The target is a DNA/RNA non-specific endonuclease from Pseudomonadota.

Target sequence: MLGATSHTIELDQGSKGGWNKALNGKLEVNATYKVGSYSYKTDELGRVKSVSGKLELNKVDRNTYQQSKAGKTDGIKDGLVDDEGGHLIASIFKGPGEQINYAAMNGNLNKGAWKRMENKWAEALSGNPPKEVKVEINSIFKGESKRPTAFEIIYEIDGKKVKRFLRNMPNGK

Starting minibinder sequence: NEEDEATVRLYLRIFDGLLRQLAARERFSPAELAYLQRATRRMGAEILAAGEGKNAELLYRRFLEVVARFMRRRAQ

Co-folded model of the target and the binder:
């Protein structure tokens, strides 16, 4: 009974030359990792089942400028031939560069439907005034594979909710 | 190509929005904002000419470099 209690681990993301080792390695099962404004939830196998948070673009003022360098190395071993490492939260939204924020993602999906969805978020955040964007990305797995078969995305732009279901295949279909 | 041009055009619009947010917050003069707008368009044209217009991460990184360079000079 008590073993079902979720716990929260708060960690800071790293950068090139100083990645956070705890975010690049084996994750605790059934836990919530808070990294900046993003919450990553793990399942009973330590896979990232969900990430959620309020999106912000990298701000371009003198006090908050940061250069983000997302790693392109994919440590996921059960991917398909045309898979690549895709960020769950893109680097333009201050997504961590560590492996907690990676999924094996079909290359066409990643560069197509997924990118177009992210572009809508970036455009909403670039307005004057900027719109508020909140997202929840749920990875769907089959068996013990670490490759998601699909993604369920729920996002809100100024409170207007949209739900997307994208298979981890070309064009999200 | 057409997809590259569409991507660059979209991100230049996003960057213009970000520059206007920054200008209001930092109280840029009209000349300062205009300079950044021109430098950003030139950066986009260079990326498109290099055949890298579909690379949104590169566009964003180069934009931040343009702004960072300007902000350093402004602070001096």
């Amino acid at each position: 009974m008590l073993g079902a209690t979720s716990h929260t681990i708060e960690l800071d993301q790293g950068s090139k030359g100083g990645w956070n080792k705890a975010l690049n390695g084996k994750l605790e099962v059934n836990a919530t990792y808070k990294v900046g404004s993003y919450s990553y939830k793990t399942d009973e196998l330590g896979r990232v089942k969900s990430v959620s948070g309020k999106l912000e673009l990298n701000k371009v003022d003198r006090n908050t400028y940061q250069q983000s360098k997302a790693g392109k190395t994919d440590g996921i071993k059960d991917g398909l031939v045309d898979d690549e490492g895709g960020h769950l939260i893109a680097s333009i939204f201050k997504g961590p560069g560590e492996q907690i924020n990676y999924a094996a993602m079909n290359g066409n999906l990643n560069k197509g439907a997924w990118k177009r969805m992210e572009n809508k978020w970036a455009e909403a955040l670039s307005g004057n005034p900027p719109k508020e964007v909140k997202v929840e990305i749920n990875s769907i797995f089959k068996g013990e594979s670490k490759r998601p078969t699909a993604f369920e995305i729920i996002y809100e732009i100024d409170g207007k909710k949209v739900k997307r279901f994208l298979r981890n295949m070309p064009n999200g279909k | 190509n057409e997809e590259d041009e569409a991507t660059v055009r979209l991100y230049l619009r996003i960057f213009d929005g970000l520059l206007r947010q920054l200008a209001a917050r930092e109280r840029f003069s009209p000349a300062e904002l205009a300079y950044l707008q021109r430098a950003t368009r030139r950066m986009g044209a260079e990326i498109l000419a290099a055949g890298e217009g579909k690379n949104a991460e590169l566009l964003y990184r180069r934009f931040l470099e343009v702004v960072a360079r300007f902000m350093r000079r402004r602070a001096q």

Every structure and effect described here comes from a computed model of the complex, not from measurement.

Step 1 makes the substitution Y60I in helix 3 of the binder. Tyr60 rests against the target's Leu57, Asn58 and Ile92 and hydrogen-bonds to the Asn58 backbone. With this change, the binder is predicted to bind much less strongly. It can no longer be placed reliably on the target, probably because isoleucine has neither the ring nor the hydroxyl of tyrosine. The starting design remains the parent, on which the next substitution is made.

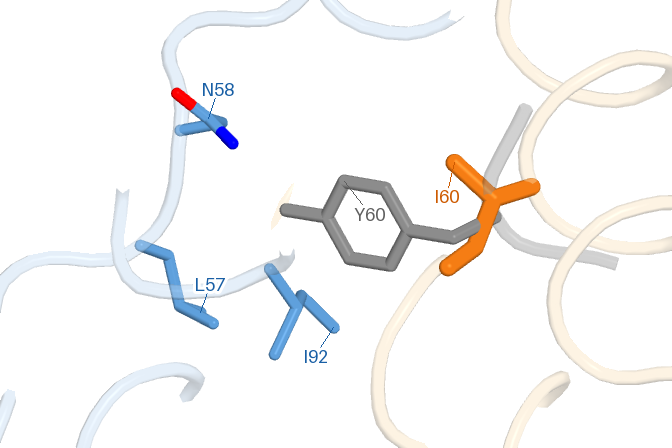
Y60I, with the old side chain in gray, the new one in orange, and target Leu57, Asn58 and Ile92 in blue. Dashes in these pictures mark polar contacts in a single prediction; the text counts only contacts that most of the models share.

Step 2 is K54V, in a binder loop where Lys54 only grazes target Lys115. If tested, it is expected to come out far ahead of the parent. Val54 makes no lasting contact in this model, but the binder shifts on the target. Removing a positive charge next to a target lysine may relieve repulsion. K54V is carried forward.

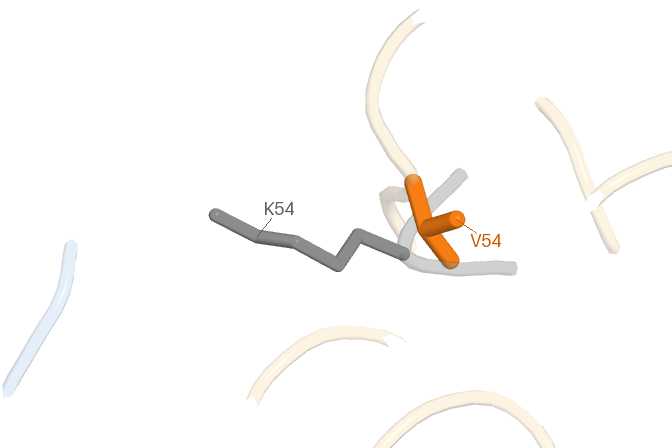
K54V, with no target residue near enough to be drawn.

Step 3 combines I14V in helix 1 with A56N in helix 3. Ile14 lies against target Ala122, Glu123 and Ser126, and Ala56 against target Ile92. The pair seems to enhance predicted affinity greatly. The binder moves again, with Val14 meeting target Leu57 and Asn56 hydrogen-bonding to target Glu118. Binder Glu3 and Asp4 gain salt bridges to target Arg116 and Lys115, and binder Thr7 bonds to target Asn119, while binder Leu18 and Gln21 lose contacts. The new polar network may explain the gain, though neither substitution can be credited alone. Both join the parent.

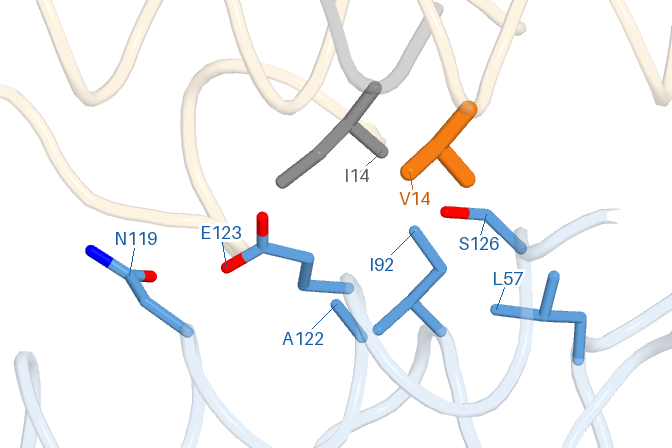
I14V among target Leu57, Ala122, Glu123 and Ser126.

Step 4 places A68E in helix 3, where Ala68 touches target Tyr65. Introduced into the binder, it gives a predicted affinity that is about the same. Glutamate touches the same tyrosine, and its charge apparently adds nothing useful. The parent keeps alanine.

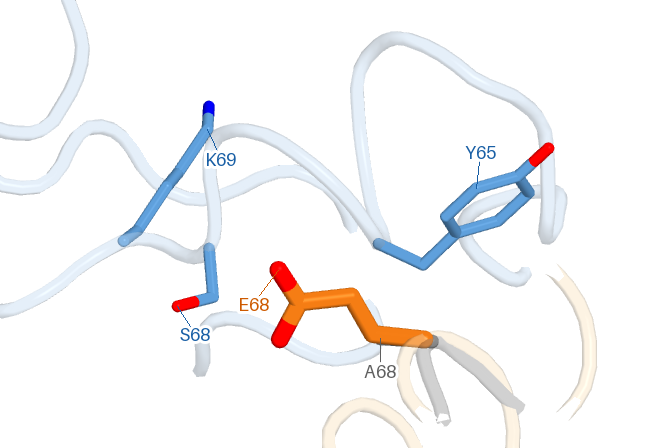
A68E beside target Tyr65, Ser68 and Lys69.

Step 5, N56H, replaces the asparagine that bonds to target Glu118. Edited this way, the binder is expected to bind much more weakly. His56 still bonds to Glu118 and also presses on target Lys115, but binder Asp4 and the Val54 backbone lose their links to that lysine, and binder Thr7 loses its bond to target Asn119. The bulkier ring likely disturbs the surrounding network. Asn56 stays.

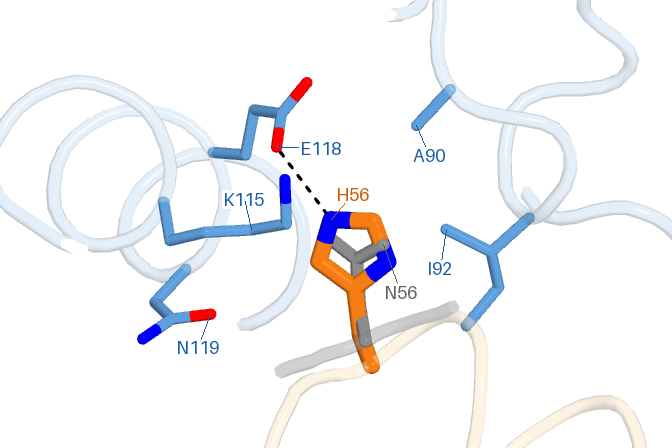
N56H with target Lys115, Glu118 and Asn119.

Step 6 pairs T7S with Y60F. Thr7, in helix 1, bonds to target Asn119, while Tyr60 bonds to the target's Asn58 backbone and sits against Asn58, Ser91 and Ile92. By prediction, this pair should finish far behind the parent. Phe60 keeps similar packing but has no hydroxyl to offer, and Ser7 turns to target Lys115. The binder shifts, and its Glu3 and Asp4 salt bridges break. Either lost hydrogen bond could be responsible, and neither substitution is kept.

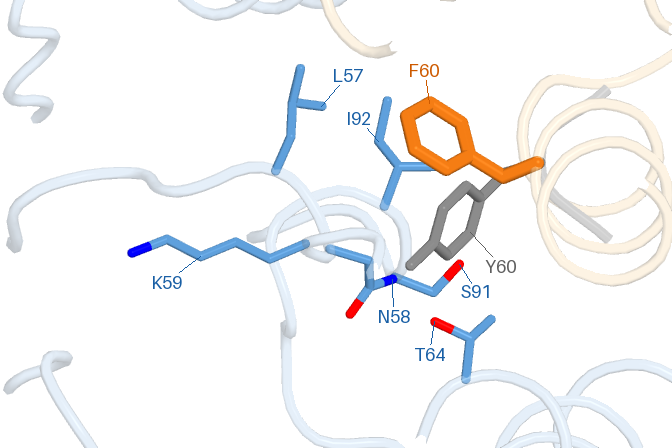
Y60F against target Leu57, Asn58, Ser91 and Ile92.

Step 7 makes L10H and V14T in helix 1, where Leu10 contacts target Asn119 and Glu123 and Val14 contacts target Leu57. Together they seem to diminish modelled affinity sharply. No dependable bound arrangement emerges, so there are no new contacts to interpret. Two more polar side chains on this helix face may weaken its packing, but their effects cannot be separated. The parent is unchanged.

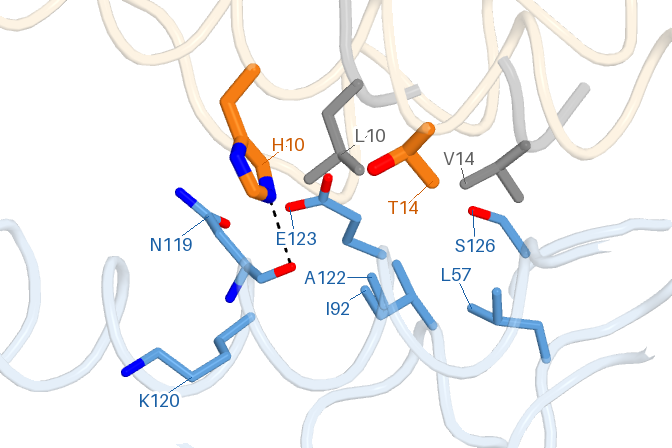
L10H and V14T near target Leu57, Asn119 and Glu123.

Step 8 is E65D, at a helix 3 position that just brushes target Ser68. The substitution gives a computed affinity that is essentially conserved. The shorter Asp65 has no stable partner, which suggests that the original contact contributes little. Glu65 is retained.

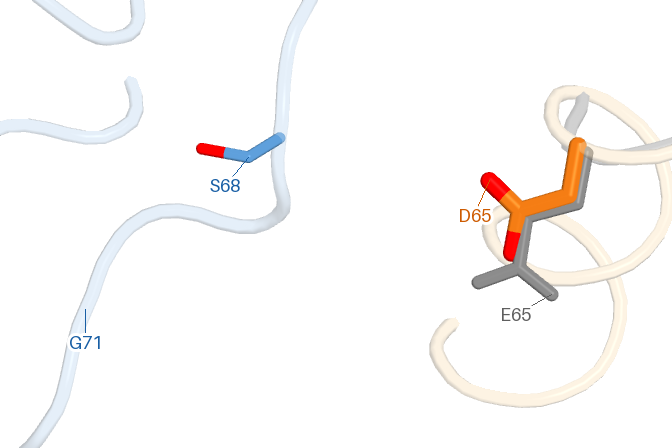
E65D near target Ser68 and Gly71.

Step 9 applies V14S to the valine that touches target Leu57. With serine here, the binder is predicted to bind about as strongly. Ser14 hydrogen-bonds to target Ser126 and binder Leu10 reaches target Ala122, while binder Arg13 loses its salt bridge to target Glu123. These changes may cancel. Tolerance of a polar residue here hints that L10H is the costlier part of step 7, without proving it. The parent keeps Val14.

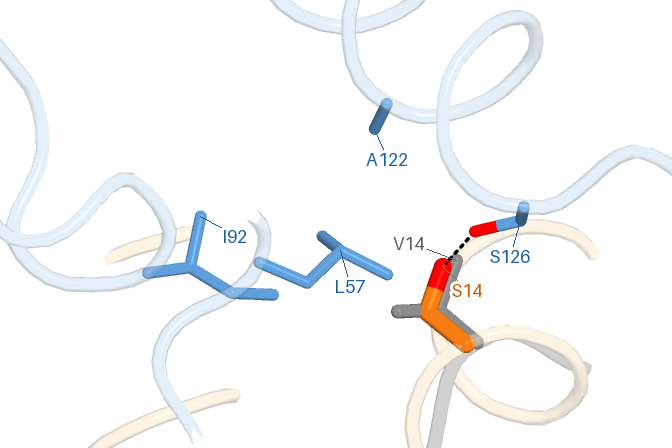
V14S among target Leu57, Ile92, Ala122 and Ser126.

Step 10, E65L, puts a hydrophobic side chain in place of the glutamate that skims target Ser68. If tested, it is expected to come out roughly level with the parent. Leu65 settles against target Ser68 and Asp74, but these polar partners probably offer a leucine little reward. It is not adopted.

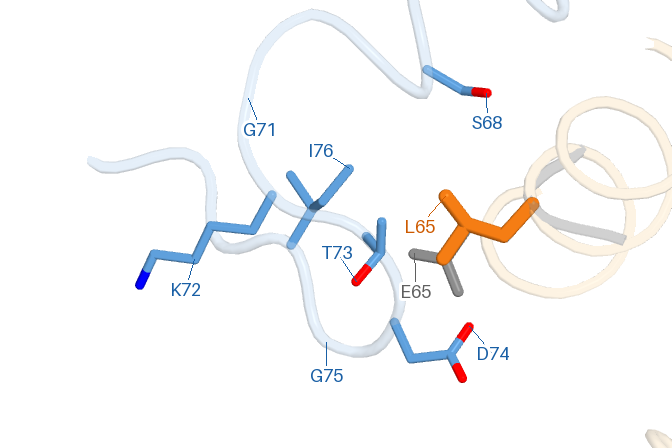
E65L with target Ser68, Gly71 and Asp74.

Step 11 enlarges two helix 1 residues through V14M and L18F. Val14 touches target Leu57, and Leu18 touches target Val60. The pair seems to leave predicted affinity intact. Met14 spans the target's Leu57, Ile92, Ala122 and Ser126, and Phe18 lies along the target loop from Leu57 to Val60. However, binder Leu64 and Val67 let go of target Val60, and binder Arg13 loses its salt bridge. The added bulk appears to trade one set of contacts for another, and the parent stands.

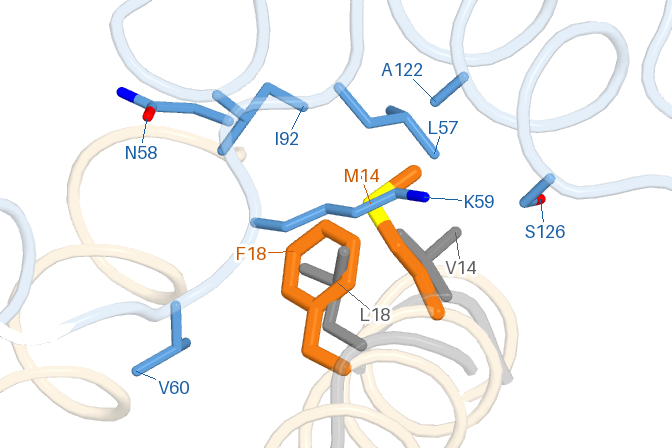
V14M and L18F with target Leu57 through Val60, Ile92, Ala122 and Ser126.

Step 12 introduces T7Y and L18W, replacing the threonine bonded to target Asn119 and the leucine on target Val60. They give a predicted affinity that is severely compromised. Trp18 covers target Leu57 through Val60 and bonds to the Asn58 backbone. Tyr7 leans on target Lys115 and Asn119 without the old hydrogen bond, and binder Tyr11, Arg13 and Val14 each lose a contact. One or both large rings may push helix 1 out of its seat. Both are discarded.

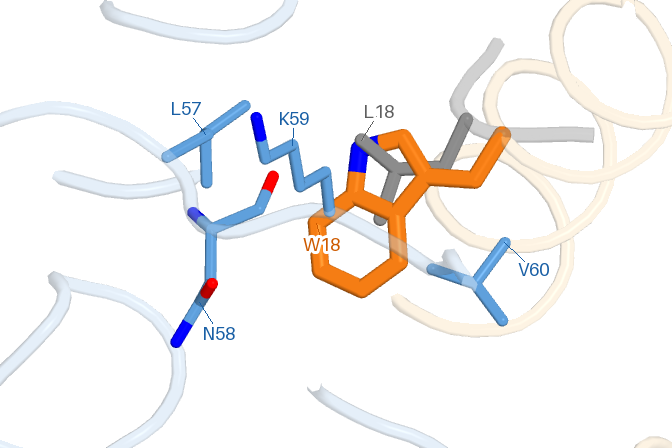
L18W beside target Leu57, Asn58, Lys59 and Val60.

Step 13 is E65T, again at the glutamate in glancing contact with target Ser68. So edited, the binder is expected to hold the target about as tightly. Thr65 finds no consistent partner, as fits a position at the edge of the interface. The parent does not change.

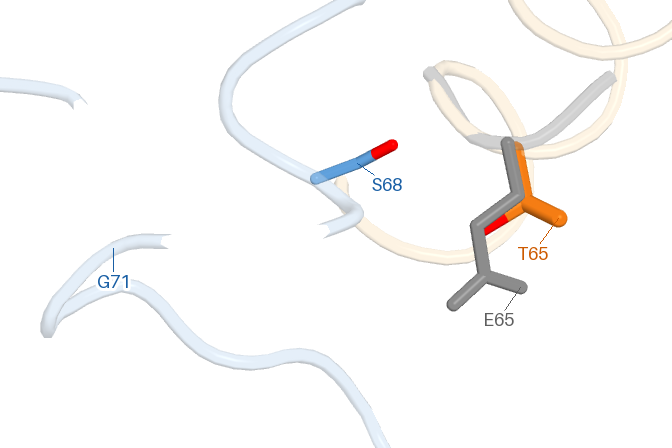
E65T near target Ser68 and Gly71.

Step 14 combines T7N and L10Y. Thr7 bonds to target Asn119, and Leu10 rests on that residue and on target Glu123. In a test, the pair is predicted to fall far behind the parent. Yet Asn7 keeps the bond, and Tyr10 adds others to target Glu123 and the Asn119 backbone. Binder Val14 leaves target Leu57, and binder Glu57 loses its bond to target His87, but the contacts do not clearly explain so large a drop. Neither substitution is kept.

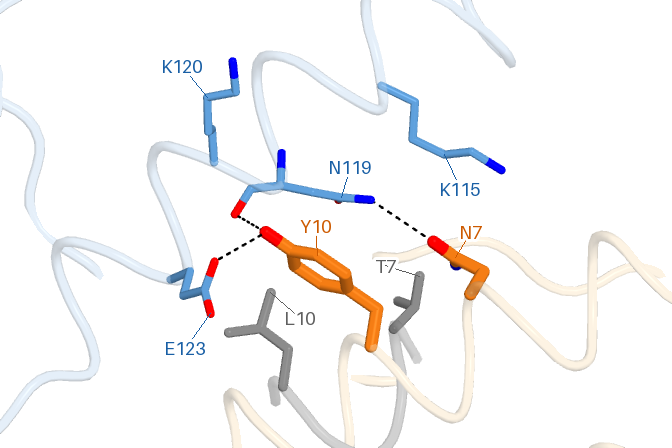
T7N and L10Y with target Lys115, Asn119, Lys120 and Glu123.

Step 15 makes D4I in helix 1 and L64R in helix 3. Asp4 forms a salt bridge with target Lys115, and Leu64 nestles among target Val60, Thr64 and Ser68. The combination seems to reduce computed affinity greatly. Ile4 has no stable contact, and Arg64 only skims the surface. The binder shifts, gaining a salt bridge from its Glu26 to target Arg62 but losing packing against target Val60 and Tyr65. The missing Asp4 charge, the disrupted hydrophobic patch or both could be the cause. The parent is retained.

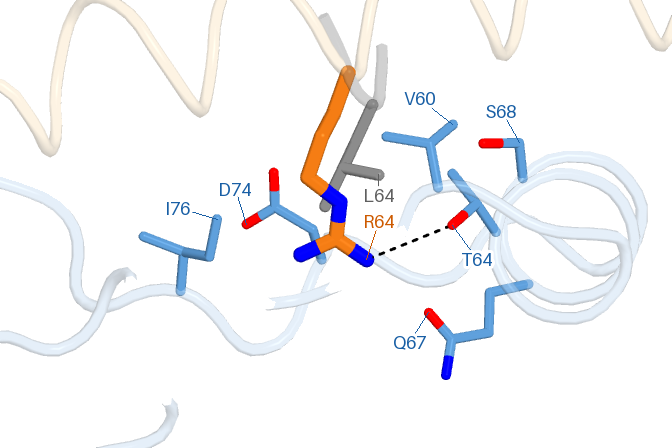
L64R among target Val60, Thr64, Gln67, Ser68 and Asp74.

Step 16 is R61Q in helix 3, where Arg61 lightly touches target Ser68 and Asp74. Once introduced, it gives a modelled affinity that is largely conserved. Gln61 makes similarly faint contacts with target Ser68, Lys69 and Ser91, so the positive charge appears dispensable. The substitution is not carried forward.

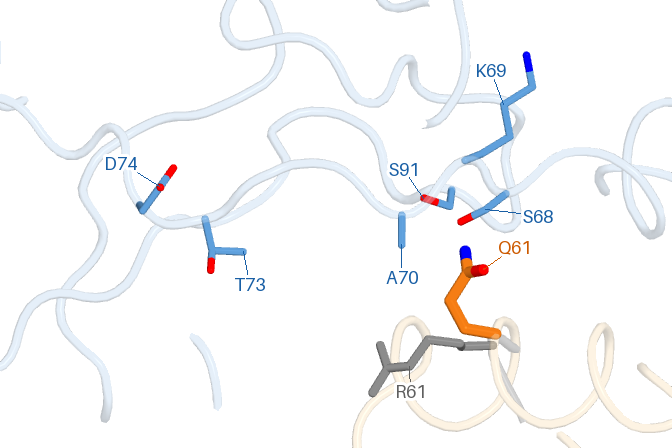
R61Q near target Ser68, Lys69, Asp74 and Ser91.

Step 17 makes E57S in helix 3. Glu57 hydrogen-bonds to target His87 and Ser91 and also lies against target Ala90. With this substitution, the binder is predicted to bind about as strongly as the parent. Ser57 keeps none of those interactions, so the contacts do not account for the result. Possibly the glutamate's bonds only repay the cost of removing water from its charge. Glu57 stays.

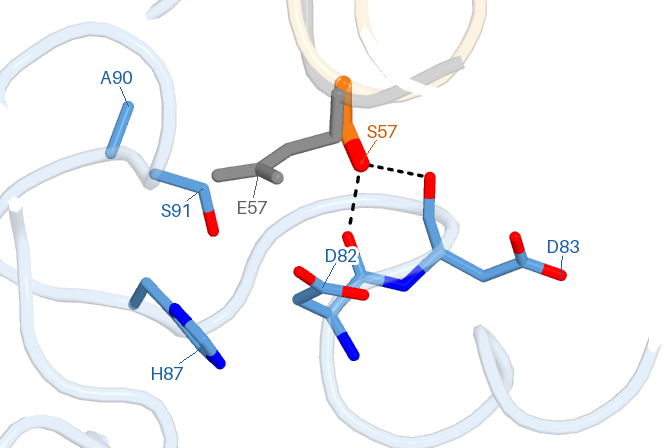
E57S with target His87, Ala90 and Ser91.

The best design overall is the parent from step 3, which carries I14V, K54V and A56N and is predicted to bind far better than the start.

Final sequence: NEEDEATVRLYLRVFDGLLRQLAARERFSPAELAYLQRATRRMGAEILAAGEGVNNELLYRRFLEVVARFMRRRAQ

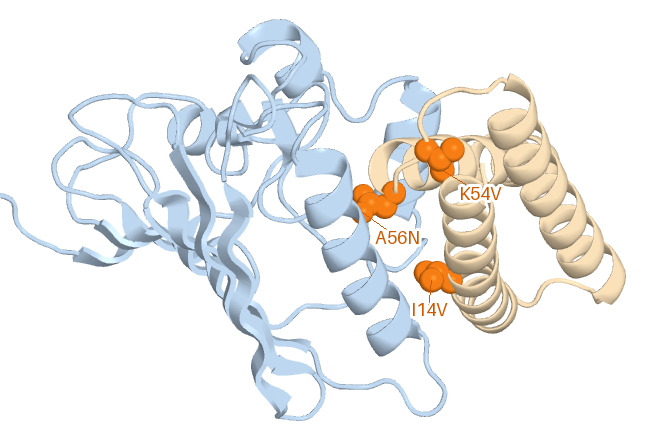
The final complex, with the target in pale blue, the binder in pale orange, and the I14V, K54V and A56N side chains as orange spheres.

The predictions favor a binder that engages two areas of this target. At the target helix running from Lys115 to Ser126, they favor compact polar partners: acidic residues at binder positions 3 and 4 for target Arg116 and Lys115, threonine at 7 for target Asn119, and asparagine at 56 for target Glu118. Leucine at binder position 10 and uncharged valine at 54 accompany them. Around target Asn58, Val60 and Ile92, they favor tyrosine at binder position 60, supplying both packing and a bond to the backbone, with leucine at 64. Single substitutions support the choices at 54, 56 and 60, while the others rest on paired substitutions or modelled contacts alone.

Binder positions 14, 57, 61, 65 and 68 allow some variety, and extra contacts there bring no predicted gain. The predictions disfavor lysine at 54, histidine at 56 and isoleucine at 60, along with every tested pair that replaces binder Thr7, Leu10, or Asp4 and Leu64 together.